The starting design was a nanobody modelled against actinodefensin-associated protein B from Actinomycetes, with its CDRs lying across the target's strands and CDR3 reaching a helical patch. No affinity was measured: all structures and outcomes here are computed predictions.

Target: MTGGPVSRPAGSPLRLAPHVTYTSLPHGGGVLVNGVTLEVAECGEYHSRIIDRLLVRGMPDPQDIPAARAVCEELIHGGWLTVSLPDL

Starting nanobody: QVQLVESGGGLVQAGGSLRLSCTASGRTFNIILMAWFRQAPGKERDRVSAILIINDRTWYHDSVKGRFTISRDNAKNTVYLQMNSLKPEDTAVYYCAATGLDGSRIGERYDYWGQGTQVTVSS

Numbering is sequential along each chain, not an antibody scheme. Binder I32, L33, L52, I54 and W59 covered a largely hydrophobic surface including target L25, V31, V33 and L38. Framework R47 hydrogen-bonded to the target's V36 backbone. CDR3 ran past target V40 and E42, with binder I106 against the helices and Y110 bonded to the target's L38 backbone. Each step was built on, and compared with, the best design so far, the incumbent.

In step 1, L52S+I54Q+W59R+I106S behaved as a compromised binder in the prediction. Four hydrophobic side chains became polar, including W59, which had covered target T21, V33, G35 and L38. Losing that nonpolar surface probably hurt, though the variant could not be placed reliably.

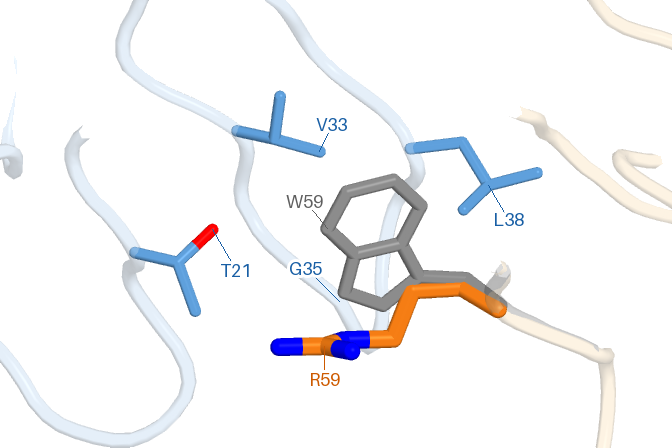
W59R overlaid on the earlier pose, with the old side chain gray, the new one orange and target T21, V33, G35 and L38 blue. Only one of the repeated predictions is pictured each time, with dashes for its possible hydrogen bonds; some don't hold up in repeat predictions, and the text doesn't count them.

In step 2, L52V+I54G+D102S+I106V appeared to leave the model worse at binding. Its position was uncertain, but shorter side chains may have fallen short of target V31, P26 and L75, which binder L52, I54 and I106 had respectively reached.

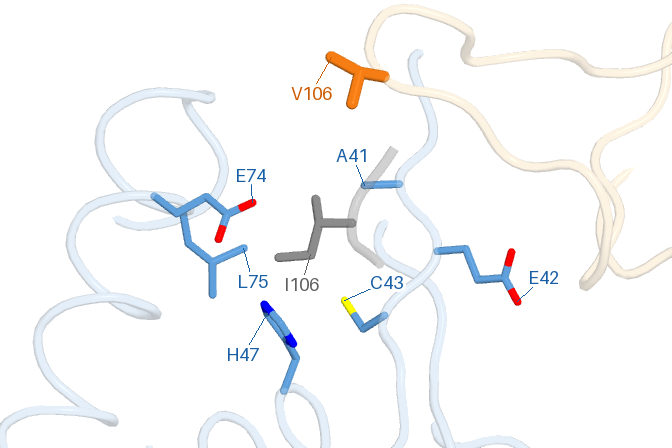
I106V overlaid on the earlier pose, near target C43, H47 and L75.

In step 3, W59M+E108V was predicted to lose affinity. Methionine lacks tryptophan's broad ring, and binder E108 had rested against target V40 and W80. With no dependable complex, neither change could be singled out.

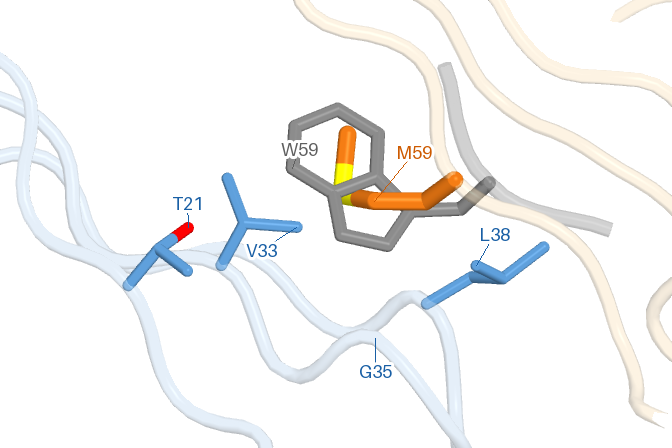
W59M beside target T21, V33, G35 and L38.

In step 4, L52I+G100Y+G103R+I106G was expected to bind less strongly, and its placement was unresolved. It removed the isoleucine lying against the target's helices and added bulk at two glycines near target E42, either of which could disturb CDR3.

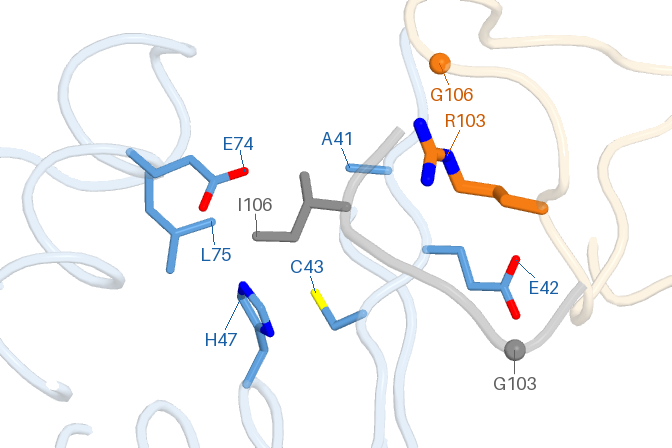
I106G and G103R overlaid on the earlier pose, near target E42, H47 and L75.

In step 5, A50K+R57W bound less favorably than the incumbent in the model. Binder A50 had sat against target L38, and R57 against target T21. No clear pose emerged, but a long, charged lysine seems ill suited to a small space beside leucine.

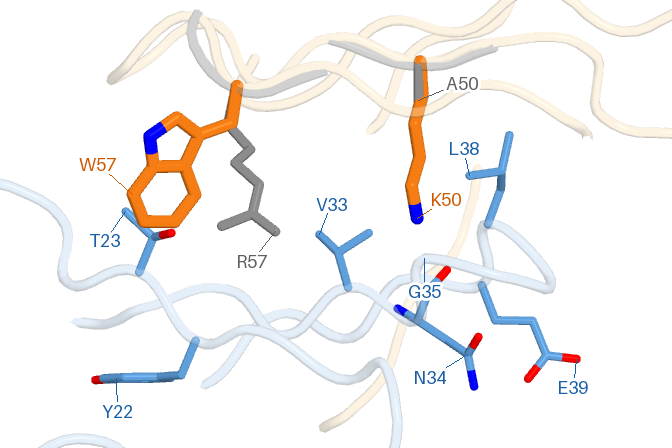
R57W and A50K overlaid on the earlier pose, near target T23, V33 and L38.

Under step 6, N55Y+Y110K, predicted binding was worse. Binder N55 had only grazed target T23, whereas Y110 had bonded to the target's L38 backbone and leaned on V40. Losing that ring is the likelier cause, although the arrangement was too uncertain to confirm it.

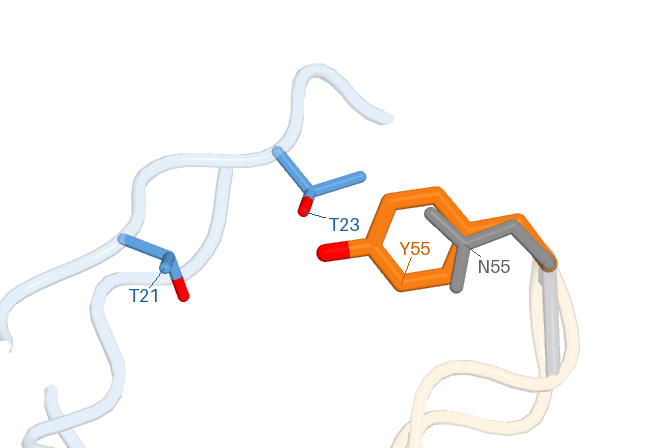
N55Y overlaid on the earlier pose, beside target T21 and T23.

In step 7, L52G+Y110D behaved computationally as a binder equivalent to the incumbent. The nanobody sat differently, and neither new residue kept a consistent hold on the target. The tie therefore says little about the original site, and the starting design stayed.

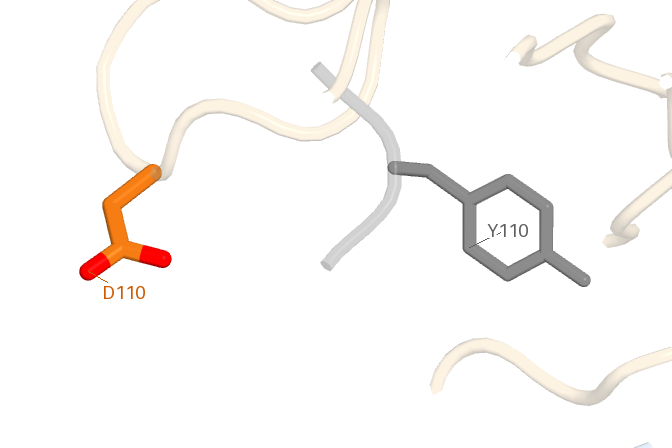
Y110D, with the old binder overlaid on the new pose and no target residue near enough to draw.

In step 8, T99L+L101K appeared to leave the model far better at binding. Binder L99 kept target V40 and also reached E42. K101 still lay along target L25 and added a hydrogen bond to the G28 backbone, which suits lysine's greasy stem and polar tip. Binder L33 now met target V40, while A50 lost target L38 and I54 lost target L25. Both changes were carried forward, and their shares of the gain are unknown.

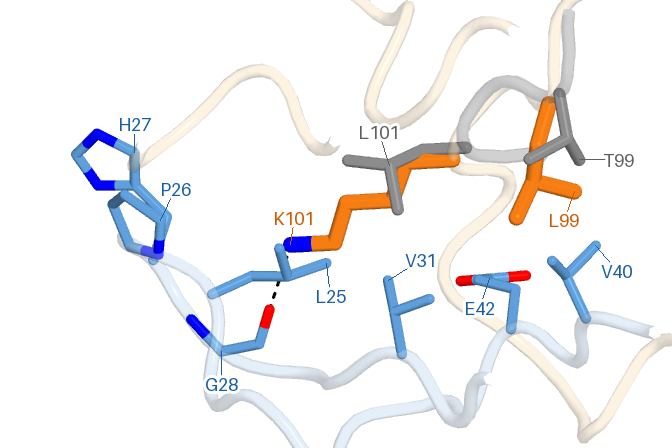
L101K and T99L among target L25, G28, V40 and E42.

In step 9, I54L+S104G was predicted to keep the incumbent's affinity. Leucine met target P26 as isoleucine had, and G104 gained a backbone hydrogen bond to target E42. Binder L52 and W59 lost touch with target V31 and T21 respectively, perhaps offsetting that gain. Neither change was kept.

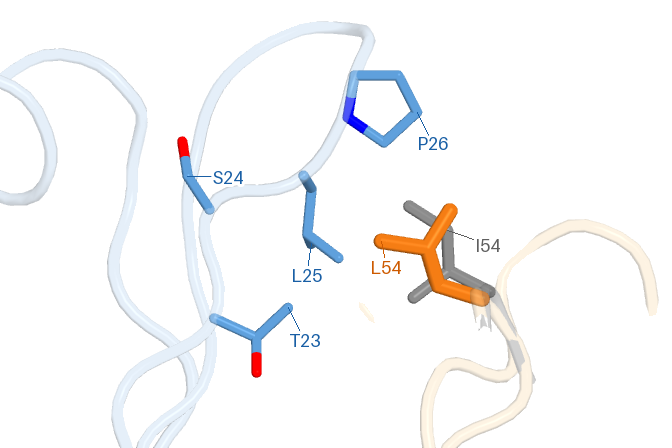
I54L near target L25 and P26.

In step 10, L52F+K101W+D102Y+Y110W was expected to bind far less strongly. No trustworthy pose was found. Tryptophan displaced the lysine bonded to target G28, and the larger rings may have crowded the interface.

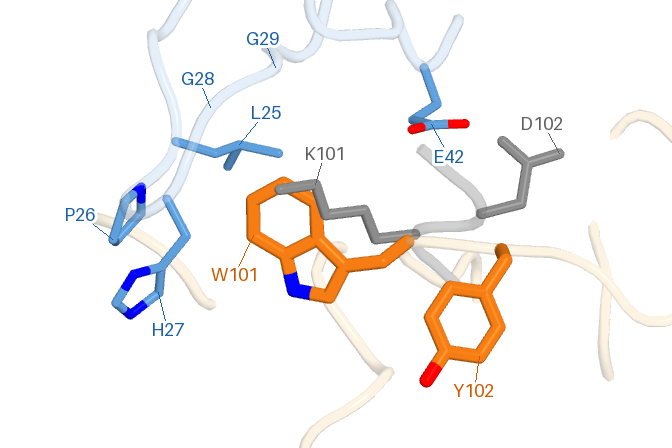
K101W and D102Y overlaid on the earlier pose, near target L25, G28 and E42.

In step 11, G100D+Y110G bound less favorably in the model. Position 100 remained marginal, though now acidic near target E42, while G110 gave up the tyrosine's hold on target L38 and V40. Binder L99 also left target V40, and I106 left target C43 and H47, suggesting a wider loosening of CDR3.

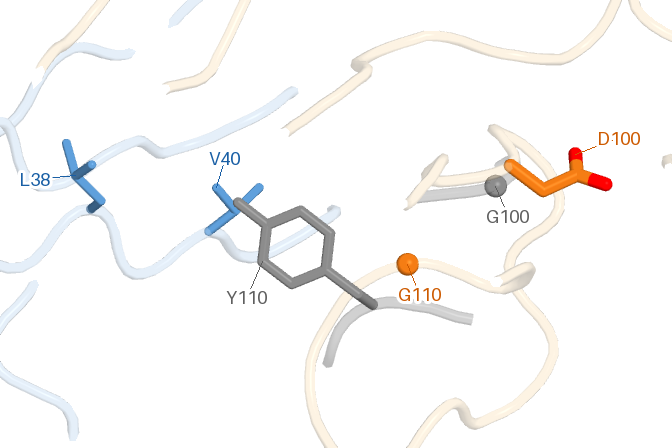
Y110G and G100D with target L38 and V40.

Under step 12, R105K+G107V, predicted binding was essentially unaffected, so the incumbent stayed. Binder K105 gained a main-chain hydrogen bond with target G44, and V107 kept the glycine's bond with target E42. Such bonds need no particular side chain, which may explain the tolerance.

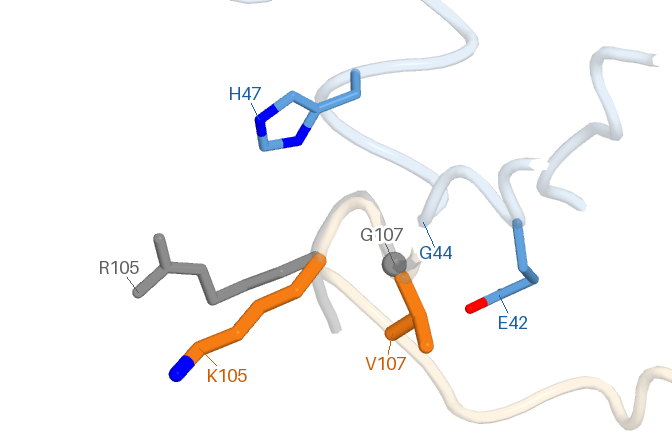
R105K and G107V near target E42, G44 and H47.

In step 13, E108V+R109G behaved as an improved binder in the prediction. Valine surrendered the glutamate's hydrogen bond to target W80 and only brushed V40 and A41. However, G109 paired with the target's V40 backbone, where arginine had hardly made contact. Binder S104 also bonded to the target's G44 backbone, and R105 met target H47. Closer main-chain pairing plausibly outweighed the loss, and both changes were kept. E108V had also appeared in step 3, with a different partner and background.

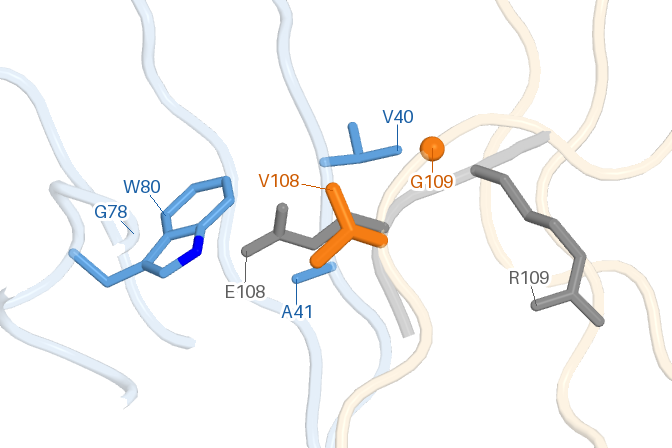
E108V and R109G beside target V40, A41 and W80.

In step 14, I32H+V108Y appeared to leave the model no better or worse at binding. Binder H32 kept the isoleucine's contacts and hydrogen-bonded to target E42. Y108 reached target A41 and W80 and bonded to E74. But the K101 and S104 bonds to target G28 and G44 disappeared, possibly cancelling the gains. The incumbent stayed.

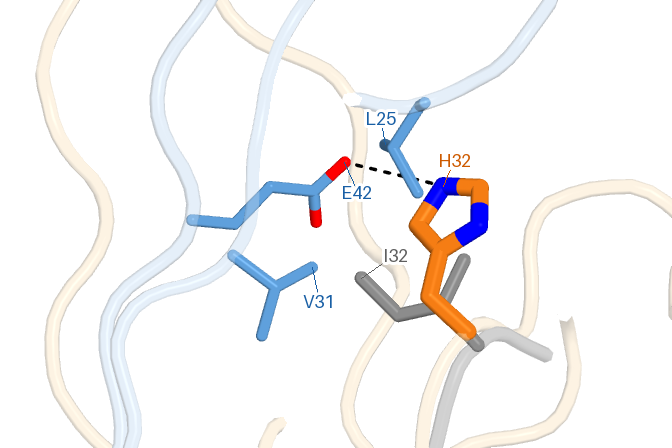
I32H beside target L25, V31 and E42.

In step 15, I106Q+G107T was predicted to retain the incumbent's affinity. Glutamine kept target H47 and traded L75 for C43, while threonine added a hydrogen bond to target E42. Binder S104 and R105 lost their hold on target G44 and H47. The exchange seemed even and was not adopted.

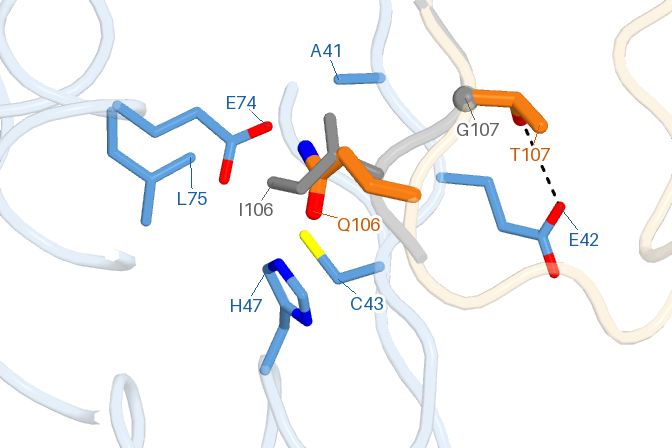
I106Q and G107T near target E42, C43, H47 and L75.

In step 16, I32D+L33P+K101R+Y110L was expected to bind far less strongly, and it could not be positioned with confidence. Aspartate brought charge toward target L25, V31 and the acidic E42. Proline could distort CDR1, and leucine lacks the hydroxyl of binder Y110. Any of these may have contributed.

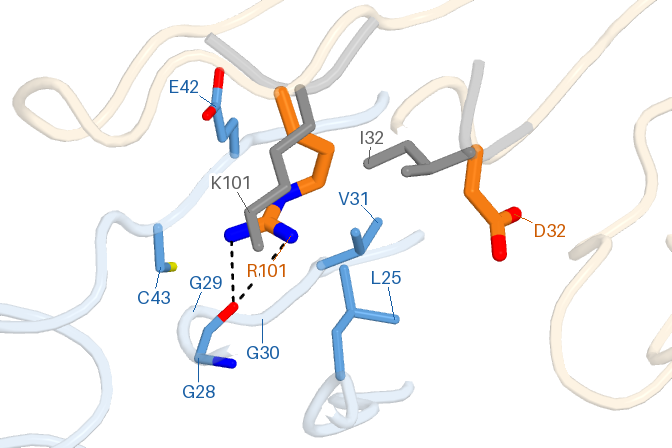
K101R and I32D near target L25, G28, V31 and E42.

In step 17, L52Y+S104G+I106P+G109L bound far less favorably in the model. The pose was unreliable, but proline and the loss of binder G109 could both disrupt the stretch paired with target V40 to G44. Tyrosine may also have been too large beside target T23 and V31.

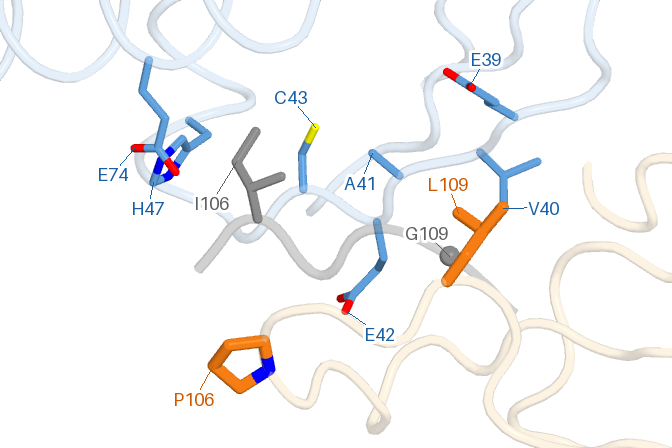
I106P and G109L overlaid on the earlier pose, near target V40, E42 and H47.

Under step 18, L99V+D102S+R105G+G107K, predicted binding was better. Binder D102 had put negative charge close to target E42, whereas serine hydrogen-bonded to that residue, probably replacing repulsion with attraction. G105 gave up target H47 but took over the G44 backbone bond from binder S104. K107 preserved the pairing with target E42, V99 kept target V40, and V108 settled against target A41 and W80. All four changes were carried forward, none tested alone.

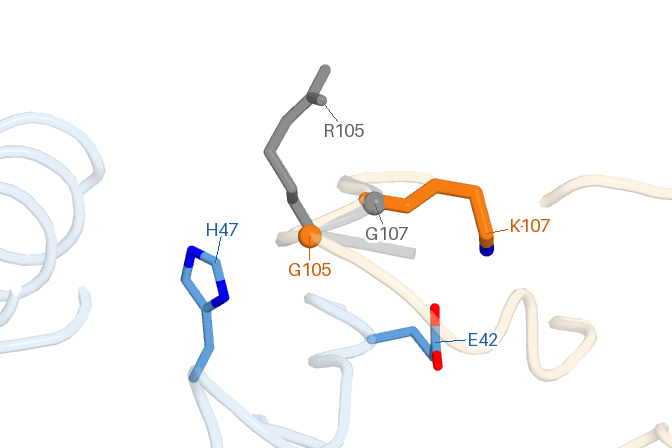
R105G and G107K near target E42 and H47.

In step 19, R57V+V99I+G100P+I106L behaved as a compromised binder in the prediction. Binder V57 no longer reached target T21, and V108 lost target A41. I99 and L106 kept their predecessors' contacts, and L106 added target A41. The losses, or proline stiffening the loop, may explain the decline.

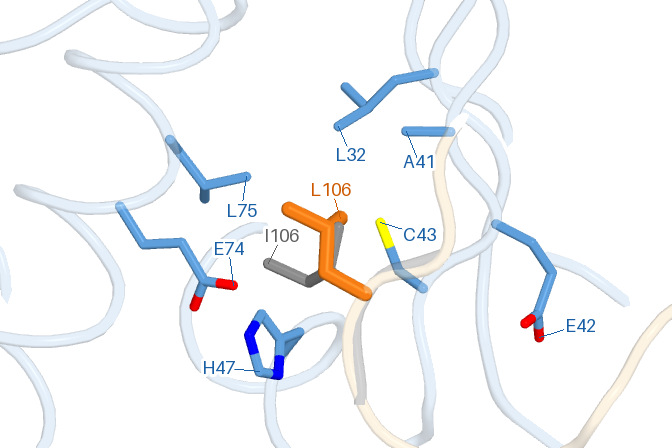
I106L among target A41, H47, E74 and L75.

The best design overall came from step 18. It carried T99V+L101K+D102S+R105G+G107K+E108V+R109G, all in CDR3, and was predicted to bind far better than the start, with a confidently modelled interface.

Final nanobody: QVQLVESGGGLVQAGGSLRLSCTASGRTFNIILMAWFRQAPGKERDRVSAILIINDRTWYHDSVKGRFTISRDNAKNTVYLQMNSLKPEDTAVYYCAAVGKSGSGIKVGYDYWGQGTQVTVSS

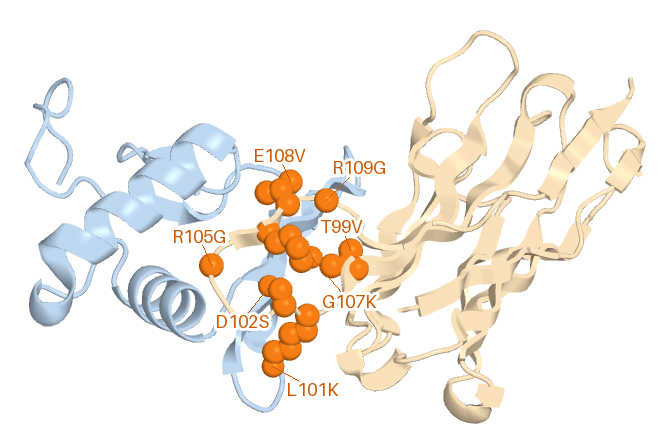
The final complex, with the target pale blue, the binder pale orange and side chains differing from the start as orange spheres.

For this target, the predictions favor a CDR3 that pairs backbone to backbone with target V40, E42 and G44, through binder positions 109, 107 and 105. The best design had glycine at 109 and 105, while 107 accepted several side chains. Around that pairing, they favor an aliphatic residue at binder 99 against target V40, lysine at 101 for target L25 and G28, and a small neutral hydrogen-bond donor at 102 beside target E42. Isoleucine at 106 and valine at 108 suited target L75 and W80 respectively, though glutamine at 106 and tyrosine at 108 appeared in ties.

The predictions also favor keeping binder I32, L33, L52, I54 and W59 over the target's hydrophobic face, R57 at target T21, and R47 and Y110 bonded to the target's V36 and L38 backbone. They argue against acids near target E42, prolines in the contact loops, several added aromatics at once, and replacing L52, W59 or Y110. Since changes always came in groups, these preferences are inferences rather than isolated effects.